Interviewer: The target is a TPM domain-containing protein from candidate-phyla bacteria, possibly just one domain of it: MKFSGLLLKESLKDESVLDSVKITKTEIWNNVKNAVENQPKNWTAIFFEFEGTEDEADIKAEIMSRALRGLWYLNFSGNEKIYVVFPDNKFYKYQKGDKEKRQEAIDYGLTIGIPQDQLDWGE

The starting design is a 91-residue minibinder: SSLAEAFFRVIRANPEVGLESFKLMTPELREELFEQLARLMEEGAYSDEEWQEFLRAMERVAEEKGDEDLAEFARRARERFMEVKMRRLAQ

The predicted pose of the binder on its target:
């Protein structure tokens, strides 16, 4: 199964996690208006892919969670499931279209200080 | 499912993929993985045969690939498995 995702290079305290994915596109986002005091104004968006089972994706989410700086998140999705990965051993895995679980992930992101307008991952 | 449950299944299904995942883990995450596996052993989450299959798979791929960190992890896991098993037999 192929998983596709998005992360910000600036969000990683351990970039070695990128060795386990295929980077498909890199974009520089300049003058990000919703960046907060602890975030830079220019972000490097990394679009990535990897192949694996759901169990392997669960492991990768755990690894990626430990590689994130605070106030950041990343996401990736497979055929049916969305992964939203937060720092410090936290991620949500839910069925595409599950509005309740999406809101739970948003609420969690808000509690750790991520601005609501950054909690806008695609499905 | 927990990190340990996913790792248990991945190692048994494809030990080389399990080793690749293990290599990406920090030492701190590897210790968390170990504690979760130990908890599953204490809870009796899997049969003795399933545990032996898991342990042998780690031991074999660690030897085949020369990965000393997984070899030591497997040795610790087997020690803990035998300790849990012996405690149950004593009851």

What is the site like?

Designer: It is mostly helical. Target I59 and I63 offer hydrophobic surface among acidic D55, E56, D58 and E62 and basic K60 and R66, with S16, S20 and the strand residue E51 completing the site. Every structure here, and every gain, loss or tie, is computed rather than measured.

Interviewer: What does S21V do, in the binder's second helix?

Designer: The starting design cannot be placed reliably on the target, so S21 has no known partner. The mutant is expected to be a weaker binder. Its placement is also uncertain, leaving the loss unexplained.

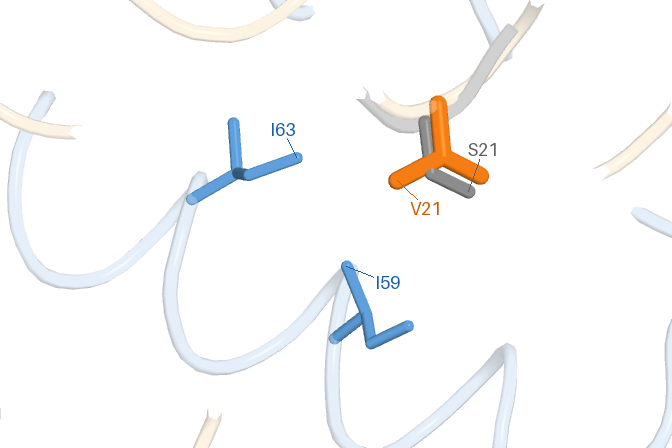
S21V near target I59 and I63, with the old side chain gray, the new one orange and target residues blue. Throughout, dashed lines are the polar contacts of just the one model drawn; some don't hold up in repeat predictions, and the text doesn't count them.

Interviewer: And V10H, in the first helix?

Designer: V10 has no established contacts either. By the model, this mutant is less likely to bind. Histidine is larger and more polar, but no dependable pose shows whether that matters.

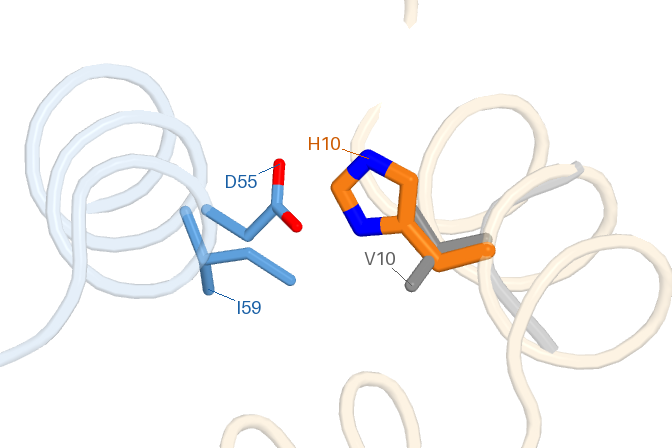
V10H near target D55 and I59, with the old binder laid onto the new pose.

Interviewer: What about L29D, in the third helix?

Designer: It swaps a leucine of unknown contacts for a short acid, and a weaker binder is expected. The docking stays unresolved, though aspartate generally suits helices less well than leucine.

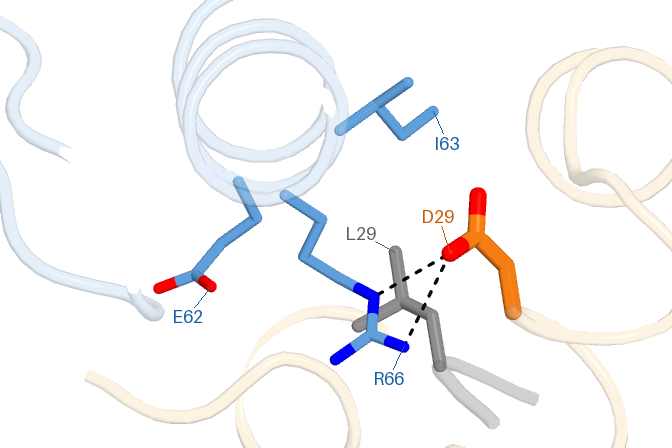
L29D with target E62, I63 and R66.

Interviewer: How does A6R fare?

Designer: A small first-helix residue with no assigned partner becomes long and positive. Binding is less likely, by the model, and no trustworthy interface emerges to explain why.

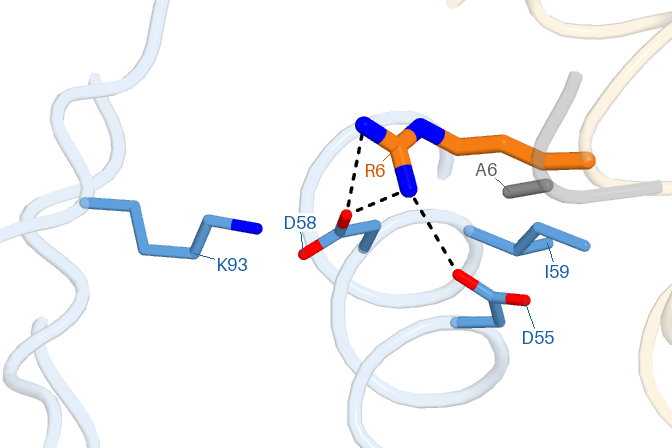
A6R with target D55, D58, I59 and K93.

Interviewer: What about L3F and F7L together?

Designer: These first-helix residues, their contacts undetermined, trade side chains. The mutant is about as likely to bind as the start, by the model. Both positions stay hydrophobic, and the pose stays doubtful.

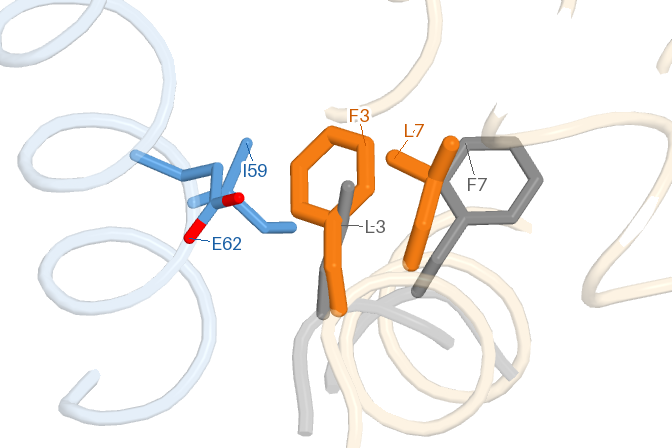
L3F and F7L with target I59 and E62.

Interviewer: And L29Y?

Designer: The same unplaced leucine becomes aromatic, and expected binding is essentially unchanged. The docking remains unclear, but perhaps tyrosine preserves nonpolar bulk that aspartate lacks.

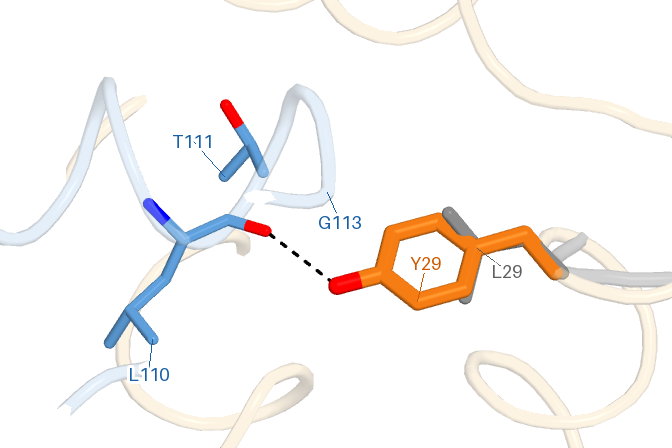
L29Y near target L110, T111 and G113, with the old binder laid onto the new pose.

Interviewer: What happens with A6H?

Designer: The alanine, still without a known partner, gains a ring. This is expected to make a weaker binder. As with arginine, size could be the trouble, but the pose is too uncertain to tell.

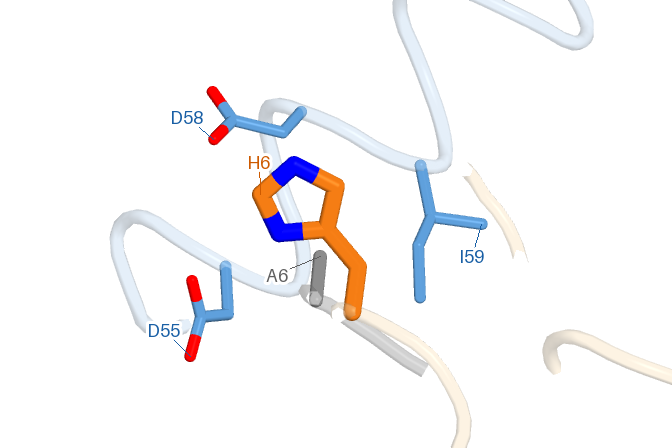
A6H with target D55, D58 and I59.

Interviewer: And A6V with R9K?

Designer: Neither first-helix residue has defined contacts; one gains a branch and the other keeps its charge. The mutant is less likely to bind, by the model. It finds no settled position, and I cannot separate the two effects. The starting design remains the best design so far.

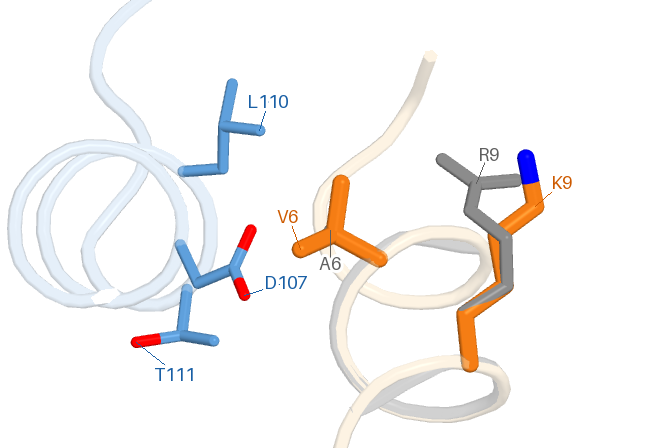
A6V and R9K near target D107, L110 and T111, with the old binder laid onto the new pose.

Interviewer: What about V17K with R56E?

Designer: Binder V17 is in the second helix and binder R56 in the fourth, neither with known contacts. The mutant is expected to be a much stronger binder and becomes the best design so far, so both mutations are carried forward.

There is now a credible pose. K17 rests against target E56, while the binder's own E56 makes no lasting contact with the target. A lysine beside an acid plausibly helps, but neither mutation is tested alone, so the credit belongs to the pair.

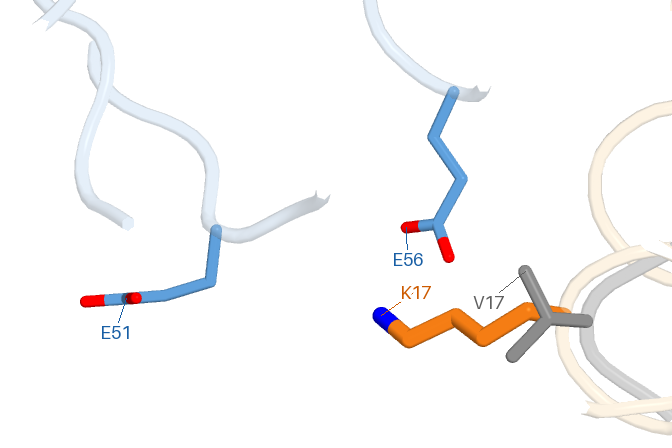
V17K with target E51 and E56.

Interviewer: From that design, what do L24W and L29R do?

Designer: Binder L24, in the second helix, lies against target S20 and I63, and binder L29 against target I63 and R66. The mutant is far less likely to bind, by the model, and the reliable pose is lost. Tryptophan may crowd its spot, and arginine would bring positive charge toward target R66. Either or both could be responsible.

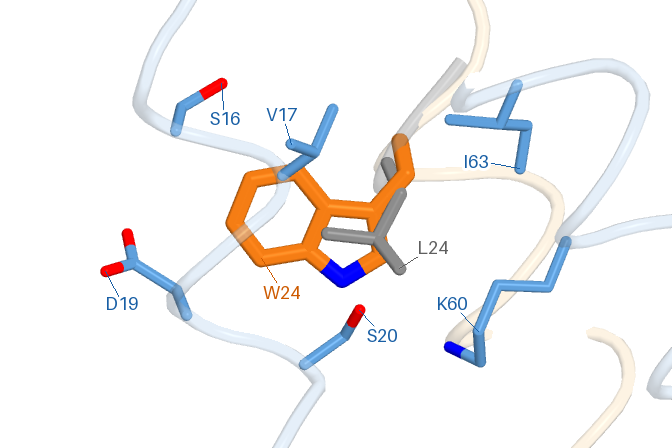
L24W with target residues including S16, S20, K60 and I63.

Interviewer: And E32I, in the third helix?

Designer: Binder E32 forms a salt bridge with target R66. Replacing it gives what is expected to be a weaker binder. Isoleucine only grazes R66 and cannot pair with its charge, which may account for the loss.

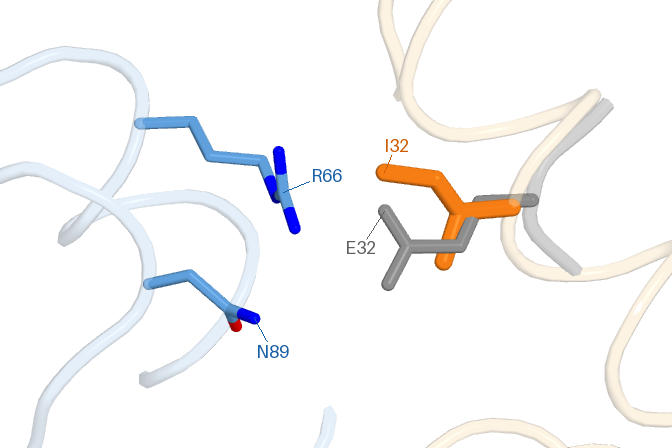
E32I with target R66 and N89.

Interviewer: What about R9I?

Designer: Binder R9 both leans on target D55 and forms a salt bridge with it. By the model, the mutant is less likely to bind. Isoleucine still sits against D55, but the bridge is gone, suggesting that the charge matters beyond simple contact.

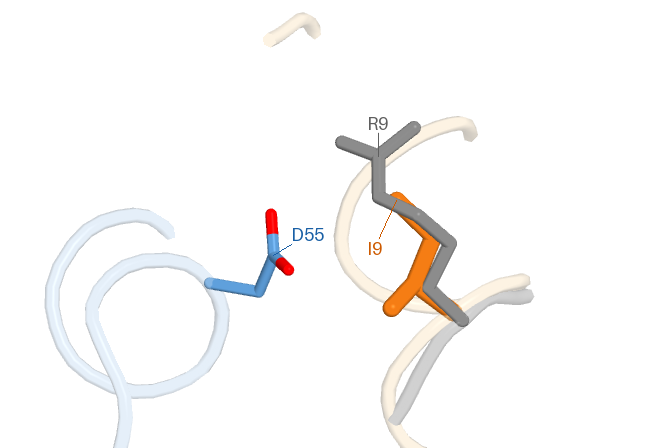
R9I with target D55.

Interviewer: And R9F combined with L24Y?

Designer: These replace the arginine paired with target D55 and the leucine touching target S20 and I63. A much weaker binder is expected, and it can no longer be docked with any certainty. Phenylalanine cannot make the salt bridge, and tyrosine may be too bulky. Both mutants with an aromatic at binder position 24 lose the pose, but each carries a second mutation, so that remains a suspicion.

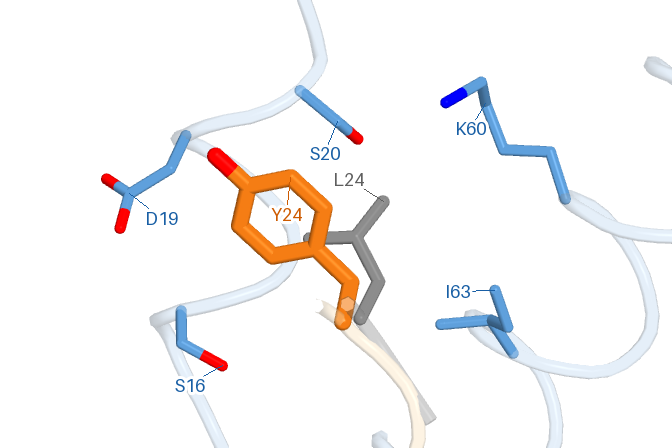
L24Y with target residues including S16, S20, K60 and I63.

Interviewer: What does S21L do?

Designer: Binder S21 only brushes target I59 and I63. The mutant is more likely to bind, by the model, and L21 joins K17 and E56 in the best design so far. Leucine settles against target E56 and I59, probably filling space that serine leaves open.

Valine is also hydrophobic, yet it fared worse here. It is shorter and less suited to a helix, and it was tried in a design without a settled pose, so the comparison is loose.

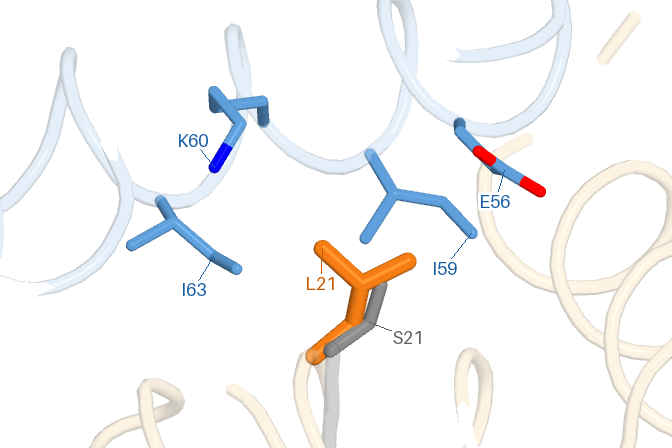
S21L with target E56, I59, K60 and I63.

Interviewer: How about Q52E, in the fourth helix?

Designer: Binder Q52 has no persistent contact with the target. The mutant is expected to bind about equally well and is not kept. Glutamate also stays clear of the target, which probably explains why the added charge matters little.

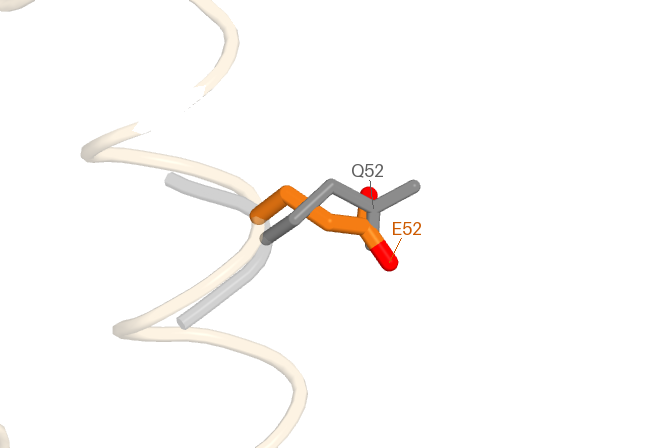
Q52E, with no target residue close enough to draw.

Interviewer: And E35R, in the third helix?

Designer: Binder E35 does not consistently touch the target. The likelihood of binding hardly moves, by the model, and the best design so far stands. R35 makes no regular contact either, but the salt bridge between binder E32 and target R66 disappears. So that bridge may be dispensable in this design, and its loss may not be the whole explanation for E32I.

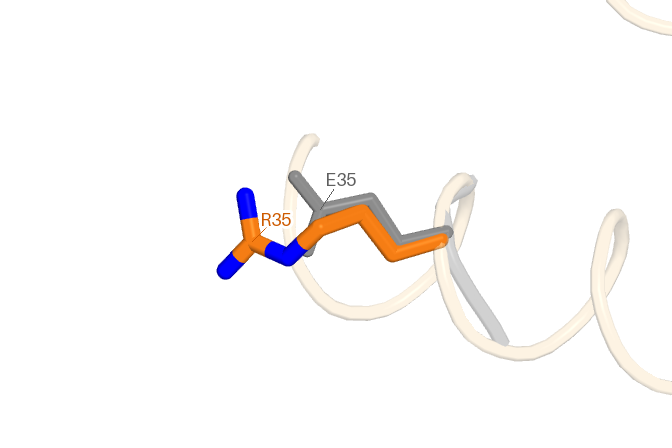
E35R, with no target residue close enough to draw.

Interviewer: What about L89E, in the fifth helix?

Designer: Binder L89, near the chain's end, has no stable partner on the target. This mutant is expected to be a stronger binder, and the mutation is kept. Glutamate gains no stable partner either, so the contacts do not explain the improvement.

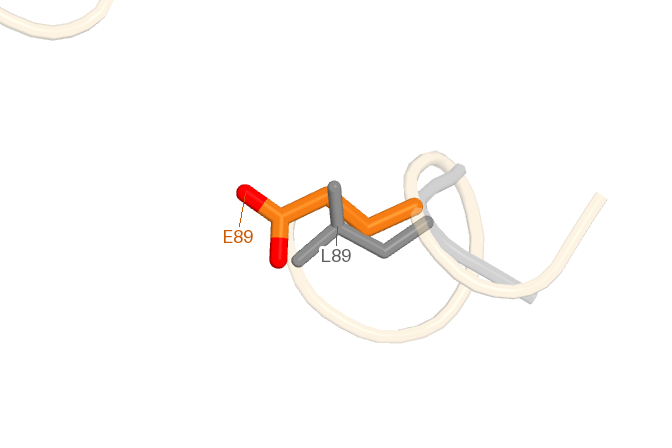
L89E, with no target residue close enough to draw.

Interviewer: Which design is best overall?

Designer: The one carrying V17K, S21L, R56E and L89E: SSLAEAFFRVIRANPEKGLELFKLMTPELREELFEQLARLMEEGAYSDEEWQEFLEAMERVAEEKGDEDLAEFARRARERFMEVKMRREAQ

It is far more likely to bind than the start, by the model, and its interface is predicted with confidence.

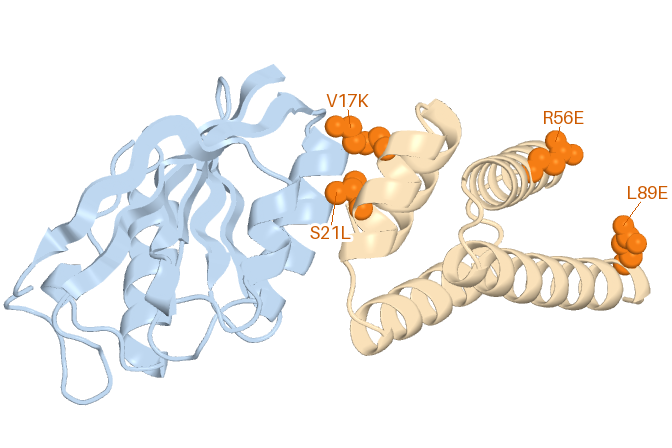
The whole final complex, with the target pale blue, the binder pale orange and side chains that differ from the start as orange spheres.

Interviewer: So what does this target want from a binder?

Designer: The predictions favor hydrophobic cover over target I59 and I63. Binder L3, A6, F7, V10 and L21 meet I59, while binder L21, L24, M25 and L29 meet I63. Leucine is preferred to serine at position 21, and nothing tried improves on a small alanine at 6, valine at 10 or leucine at 24 and 29.

Around that patch, they favor positive side chains facing the target's acids: binder R9 bridging to D55 and, with the caveat that it arrived alongside R56E, binder K17 against target E56. Glutamate is preferred to isoleucine at binder position 32, although its bridge to target R66 is not a steady feature of the final interface. The glutamates at binder positions 56 and 89 are retained without a clear interface role.

They argue against removing the charge at position 9, enlarging position 6, putting histidine at 10, or placing aromatics at 24 or charges at 29. All but the first of those warnings are tentative, since they rest on paired mutations or uncertain poses.